# A minibinder against a Streptomyces MafI family immunity protein

The site on this MafI family immunity protein, from an unclassified Streptomyces, poses a mixed chemical problem. Aromatic and methionine side chains lie among acids, arginines and exposed backbone, so a binder must cover greasy surface without leaving polar groups stranded. All structures and binding outcomes here are computer predictions, not measurements.

Target sequence: MAGTPEALLYATARDIGRRRAEEGGPVGSMASVLRSLENDEAEAALDDLAHMIEYFRIPVHPAEYDRLVAVATALDSLDVLLEIGVDRFVDHRRPASGPAATLDPDARVKD

Starting binder, 90 residues: PSEEEEKEIEYYLDIFLKLRKMSEEELEILYQIIKKNPKVSEKKLKKVAHMIKVSKNFDEEEIIEMIKNMDEEDKKIANLFLALYKEKFQ

Predicted structure:
């Protein structure tokens, strides 16, 4: 279960959503992604998550992006991720997730 | 934000609050009508249709945040959806 694309997507979406909530952002959209995964709709959930990253300009860690690419590849949906251009929101100024990743208070992707 | 920006945001918020009430069937009907217009980018049309669909799950603050990040083409397409919605379903 932990090695499935669904499980990887769930963990990634949860991490992104938790970080957004910690920054005081609204969380309804991320809860929707998690509900789609609970309903076994992984392709729809990936599509929703990628669009929400774009709509809300949500910064993502490089490791999270790598996981999204792996999920998209496994689901034969890499075109969705690339068409939206989620790579634009990868925050290279922050290290991969973990306590050290919070040393930089500036989390914005575009300047 | 300026007073003008706040009024624009309120205008588009009203659009999404109204359009998100459409069923998926109603949204699909409008999508197919707009798709026939060769001046409308299909990529942008899909984006705005998706925004309407998923906004059912957004609180108002999230809709406002999404609106602030929309470009002029996105906004034009939202207005096309509204105009057709009024014609077909009101």
């Amino acid at each position: 279960m932990a090695g499935t694309p669904e499980a990887l997507l769930y963990a990634t979406a949860r991490d992104i959503g938790r970080r957004r909530a910690e920054e005081g952002g609204p969380v309804g959209s991320m809860a929707s992604v998690l509900r789609s995964l609970e309903n076994d709709e992984a392709e729809a959930a990936l599509d929703d998550l990628a669009h929400m990253i774009e709509y809300f300009r949500i910064p993502v860690h490089p490791a999270e992006y790598d996981r999204l690419v792996a999920v998209a590849t496994a689901l034969d949906s890499l075109d969705v991720l690339l068409e939206i251009g989620v790579d634009r929101f990868v925050d290279h100024r922050r290290p991969a997730s973990g306590p050290a990743a919070t040393l930089d208070p500036d989390a914005r992707v575009k300047d | 934000p300026s007073e003008e920006e706040e009024k624009e945001i309120e205008y588009y918020l009203d659009i999404f609050l109204k359009l998100r009430k459409m069923s998926e069937e109603e949204l699909e009907i409008l999508y197919q009508i707009i798709k026939k217009n060769p001046k409308v980018s299909e990529k942008k049309l899909k984006k705005v249709a998706h925004m309407i669909k998923v906004s059912k799950n957004f609180d108002e603050e999230e809709i406002i945040e999404m609106i602030k990040n929309m470009d002029e083409e996105d906004k034009k397409i939202a207005n096309l959806f509204l105009a057709l919605y009024k014609e077909k379903f009101q």

The binder meets the target mainly through helices 3 and 4 and the loop between them. Edits always refer to the binder, and each mutant is compared with the working design, the best one so far.

## 1. F58->V

If F58->V is made, the binder is predicted to bind far worse. From the connecting loop, binder F58 rests against target S29, M52 and F56. Valine is probably too short to fill that space, though the mutant yields no reliable complex to inspect. F58 stays.

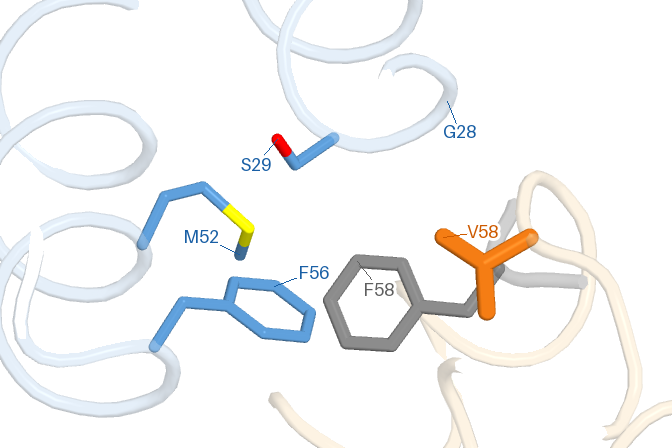
F58->V near target S29, M52 and F56, with the old side chain gray, the new one orange and target residues blue. The close-ups each come from a single predicted structure, whose polar contacts are dashed; the text follows the consensus of the predictions, so the two can differ.

## 2. E62->K

With E62->K present, the modelled hold loosens sharply. Binder E62, on helix 4, lies against target P26, G28, S29 and F56, hydrogen bonding to the G28 and S29 backbone and the S29 side chain. Lysine reverses the charge and cannot accept hydrogen bonds, which may be why no dependable pose emerges. E62 stays.

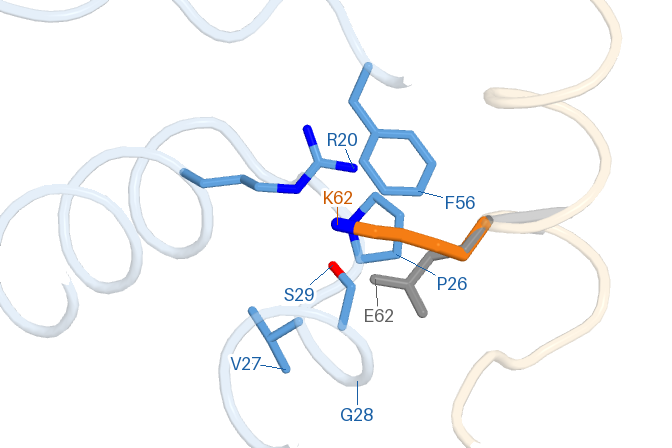
E62->K, laid onto the earlier pose, near target R20, P26, G28, S29 and F56.

## 3. K43->H, K47->N, M51->V, N57->T

One would expect this mutant to bind more weakly than the working design. All four edits fall on helix 3. Originally, K43 hydrogen bonds to the backbone of target E83, K47 forms a salt bridge with target E54, K47 and M51 touch target Y55, and N57 hydrogen bonds to target S32. The new pose is uncertain and no single edit can be blamed. None is kept.

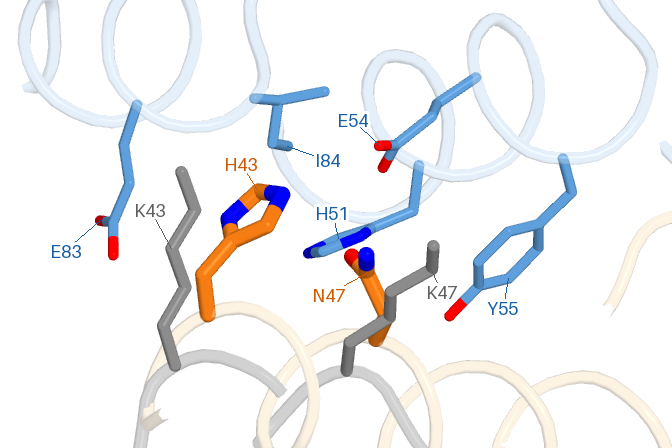
K47->N and K43->H near target E54, Y55 and E83.

## 4. K43->Y, K47->V, H50->N, N69->F

Predicted affinity after these edits is far lower. Besides both lysines, the mutant gives up H50, which hydrogen bonds to target D48 and Y55, and N69, which bonds to target R57 and the Y55 backbone. Disturbing so many polar pairings could explain the lack of a credible complex. The set is dropped.

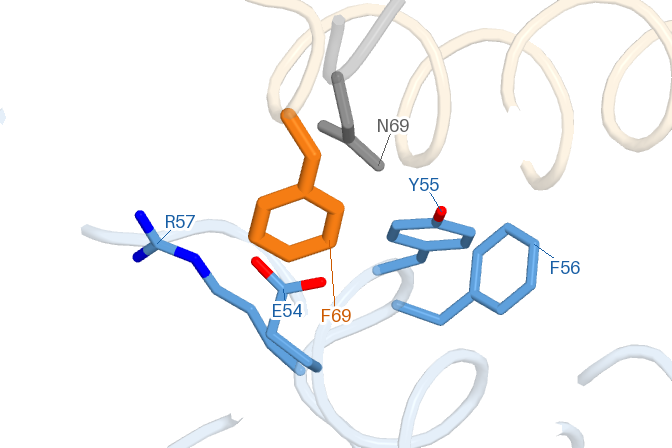
N69->F near target Y55, F56 and R57.

## 5. K47->N

If K47->N is made alone, binding is predicted to worsen. Asparagine is short and neutral, so it cannot reproduce the lysine's salt bridge to target E54. No firm pose confirms this explanation, but the edit could by itself account for the decline in mutant 3. K47 stays.

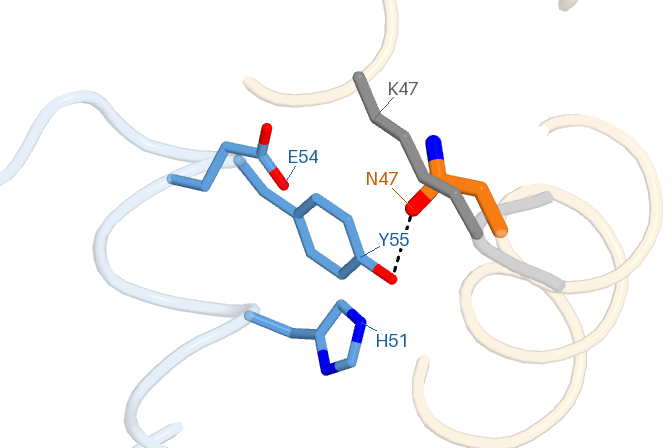
K47->N near target H51, E54 and Y55.

## 6. N57->L, E65->D, M66->L, N69->H

With these edits present, the computed hold is much looser. Three affect helix 4, where E65 pairs with target R20 and touches target F56, M66 leans on target Y55, and N69 meets target Y55 and R57. Leucine at 57 also lacks the amide that bonds to target S32. The pose is unresolved, the effects cannot be separated, and all four are discarded.

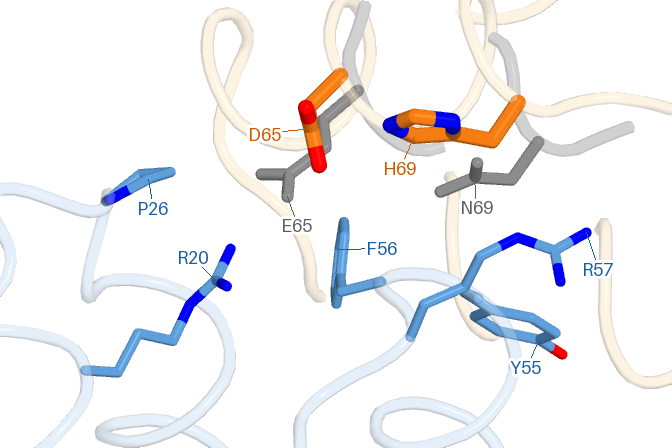
N69->H and E65->D, laid onto the earlier pose, near target R20, Y55, F56 and R57.

## 7. K47->V, V54->I, D59->E, E65->D

This mutant is expected to bind more weakly. Binder V54 and D59 only graze the target, whereas K47 and E65 each make a salt bridge. Valine removes one charge and aspartate shortens the reach of the other. These are plausible causes, but there is no trustworthy pose to check them against. The working design is unchanged.

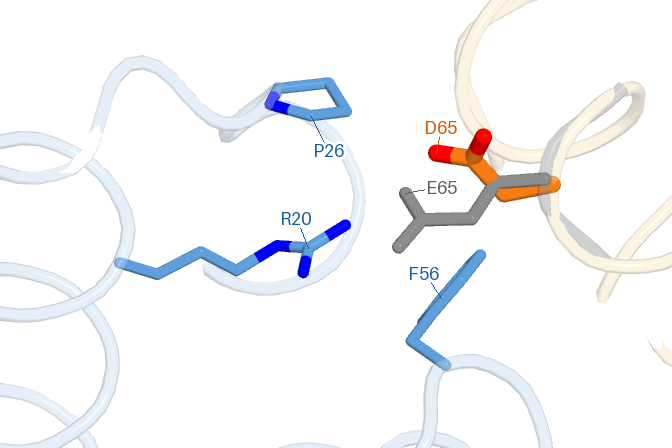
E65->D, laid onto the earlier pose, near target R20, P26 and F56.

## 8. K47->R

Predicted affinity following K47->R is about the same. Arginine preserves the salt bridge to target E54 while giving up the contact with target Y55. Set beside asparagine, this suggests that a long, positive side chain is what counts here. With nothing gained, lysine remains.

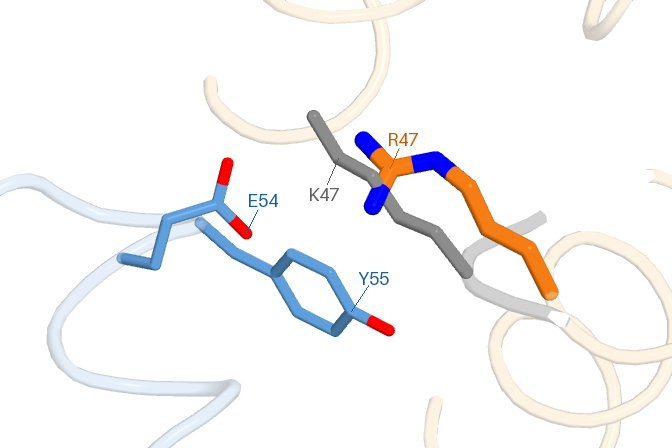
K47->R near target E54 and Y55.

## 9. Y31->K, E42->L, V54->M, L80->I

If these edits are made, the binder is predicted to bind better. Binder positions 31, 42 and 80 have no lasting target contact before or after. On helix 3, V54 only brushes target D48, M52 and Y55, while the longer M54 settles against D48 and M52. Binder K47 also gains packing with target E54, and F58 with target Y55. Better filling by methionine is a reasonable inference, though the edit is not tested alone. All four enter the working design.

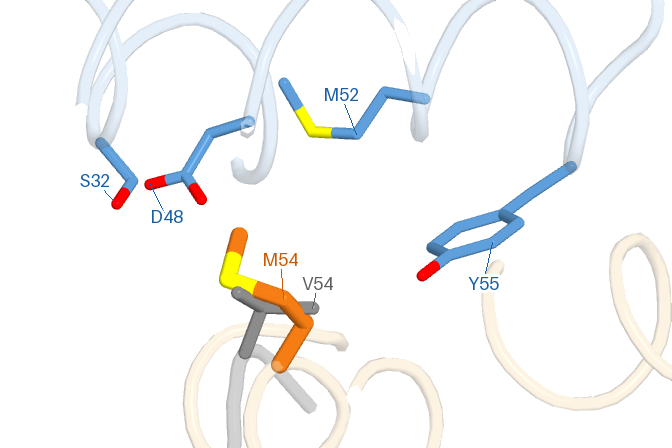
V54->M near target D48, M52 and Y55.

## 10. E62->D

With E62->D present, the modelled hold stays about level. The shorter acid still touches target P26 but loses target F56 and the hydrogen bonds to S29. Binder M66 picks up target F56, while F58 loses target Y55. Tolerance of these losses hints that charge matters more at 62 than the exact bonds. E62 is retained.

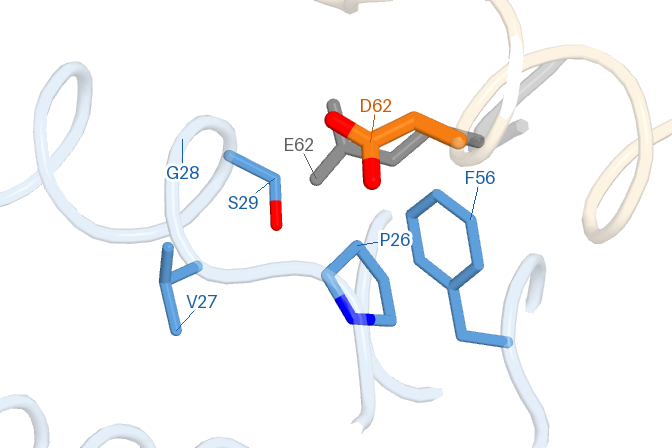
E62->D near target P26, G28, S29 and F56.

## 11. N57->K

One would expect the N57->K mutant to bind more tightly. This helix 3 position trades its hydrogen bond to target S32 for a salt bridge with target D48. Binder H50 loses its own bond to D48, H50 and K47 shed some packing, and E61 gains contact with target P26. A charged partner for the acid apparently outweighs the losses. K57 is carried forward.

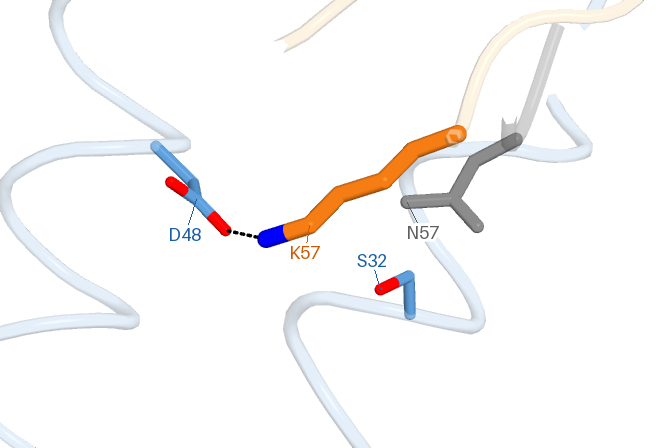
N57->K near target S32 and D48.

## 12. D74->E

Computed affinity following D74->E is higher. Neither acid at this helix 5 position makes sustained contact with the target, and the only interface gain is binder K47 resting on target Y55. Glutamate generally suits helices better than aspartate, so the benefit may be indirect; the contacts do not settle it. E74 joins the working design.

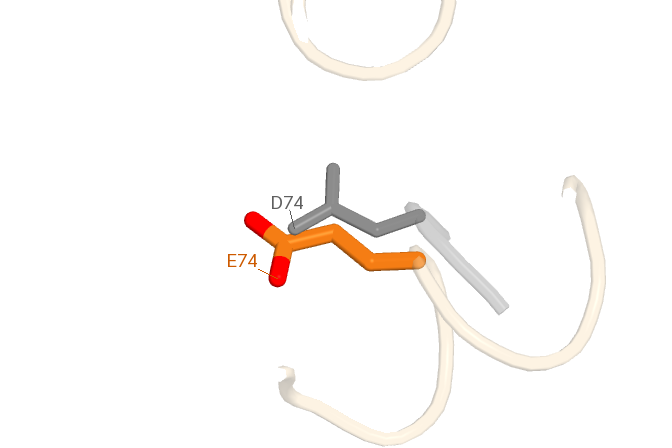
D74->E, with no target residue close enough to draw.

## 13. M66->F

If M66->F is made, binding is predicted to be far worse. Methionine on helix 4 lies against target Y55, whereas phenylalanine contacts target F56 instead. A rigid ring may be unable to fit against Y55 as the flexible chain does, despite being hydrophobic too. M66 stays.

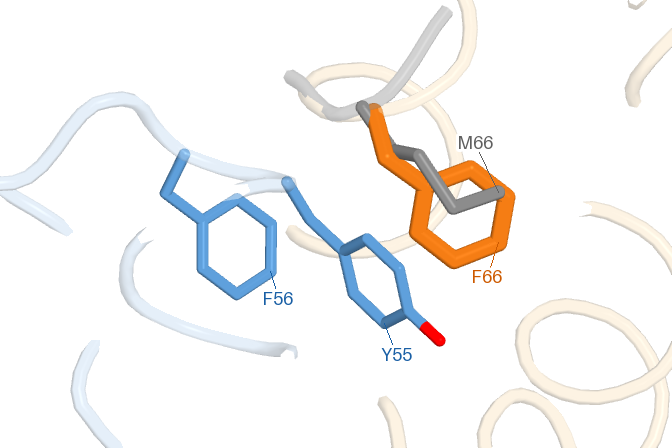
M66->F near target Y55 and F56.

## 14. F58->L, E61->D, E62->G, N69->D

With these edits present, the predicted hold weakens greatly and no convincing pose remains. The mutant removes the ring covering target M52, Y55 and F56, shortens the acid touching target P26, deletes the one bonding to target G28 and S29, and alters the partner of target R57. Mutants 1 and 2 make positions 58 and 62 suspects, without proving either responsible. Nothing is kept.

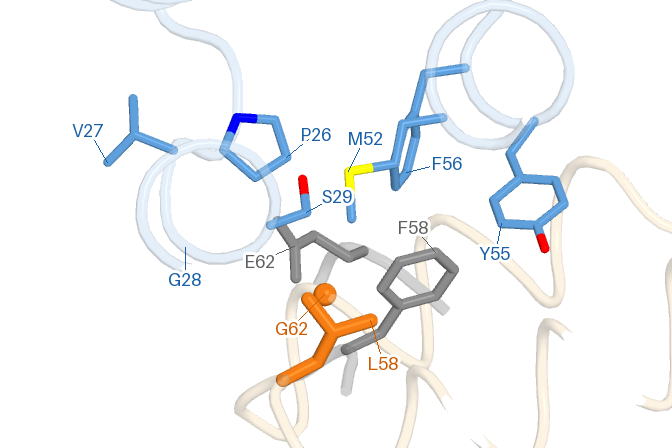
E62->G and F58->L near target G28, S29, M52, Y55 and F56.

## 15. D14->N, K31->Y, S41->D, E60->K

This mutant is expected to bind about as tightly as the working design. None of the four positions engages the target consistently, before or after. Binder K46 loses a salt bridge to target E83, which suggests that this pairing is dispensable, although the edits could offset one another. They are not adopted.

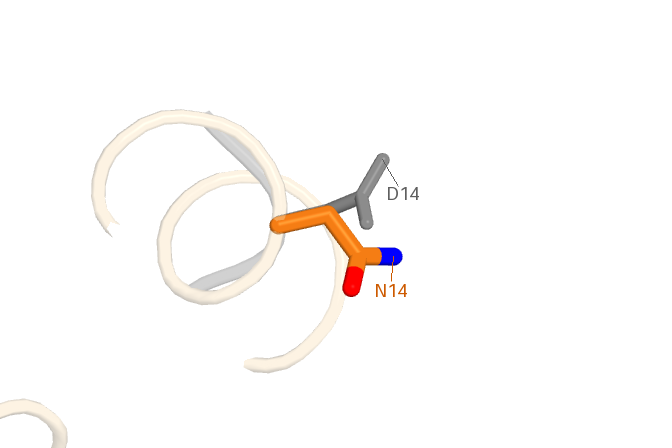
D14->N, with no target residue close enough to draw.

## 16. E62->Q

Predicted affinity following E62->Q is far lower. Glutamine has nearly the shape of glutamate but no charge. It loses the contacts with target P26, G28, S29 and F56 and touches only V27. Binder F58 also leaves target S29, and E65 loses its salt bridge to target R20. Since aspartate is tolerated and lysine is not, negative charge seems to be the requirement. E62 stays.

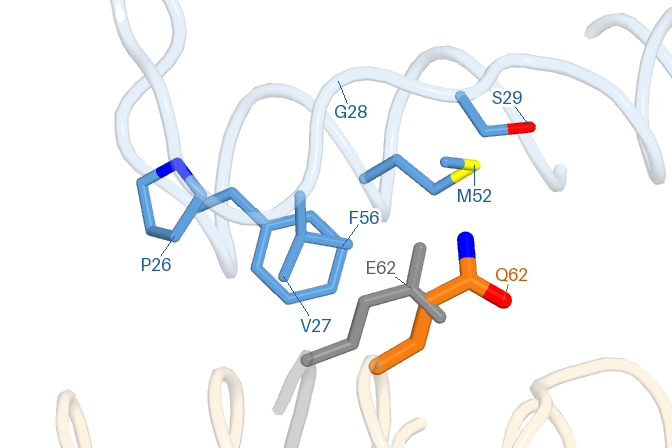
E62->Q near target P26, V27, G28, S29 and F56.

## The final design and what the target wants

The best design is mutant 12, carrying Y31->K, E42->L, V54->M, N57->K, D74->E and L80->I. Its modelled interface is confident, and it is predicted to bind far better than the starting binder.

Final binder: PSEEEEKEIEYYLDIFLKLRKMSEEELEILKQIIKKNPKVSLKKLKKVAHMIKMSKKFDEEEIIEMIKNMDEEEKKIANIFLALYKEKFQ

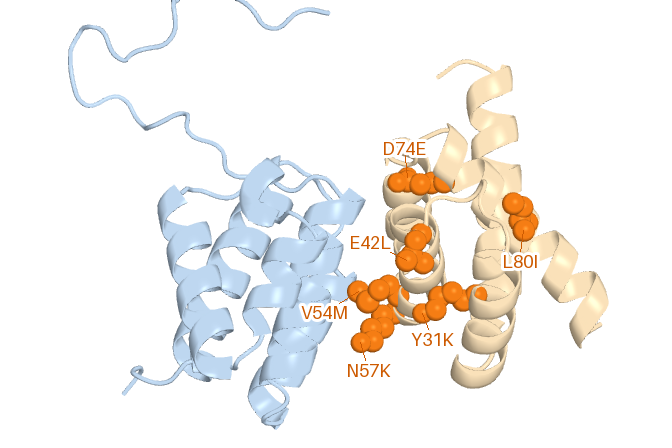
The final complex, with the target pale blue, the binder pale orange and side chains that differ from the start as orange spheres.

The predictions favor a hydrophobic core over target M52, Y55 and F56, with a large aromatic at binder position 58 and flexible methionine at 66. Methionine at 54 is also supported, though only as part of a group of edits.

Around that core, they favor matched charges: lysine or arginine at binder 47 for target E54, lysine at 57 for target D48, and an acid at 62 beside target P26 to S29. Binder H50, M51, E65 and N69 complete the interface, with E65 pairing with target R20, but none is tested alone. Away from the interface, glutamate is preferred to aspartate at 74.

The changes to avoid are shrinking F58 to valine, putting phenylalanine at 66, placing a short neutral residue at 47, and neutralizing or reversing the charge at 62.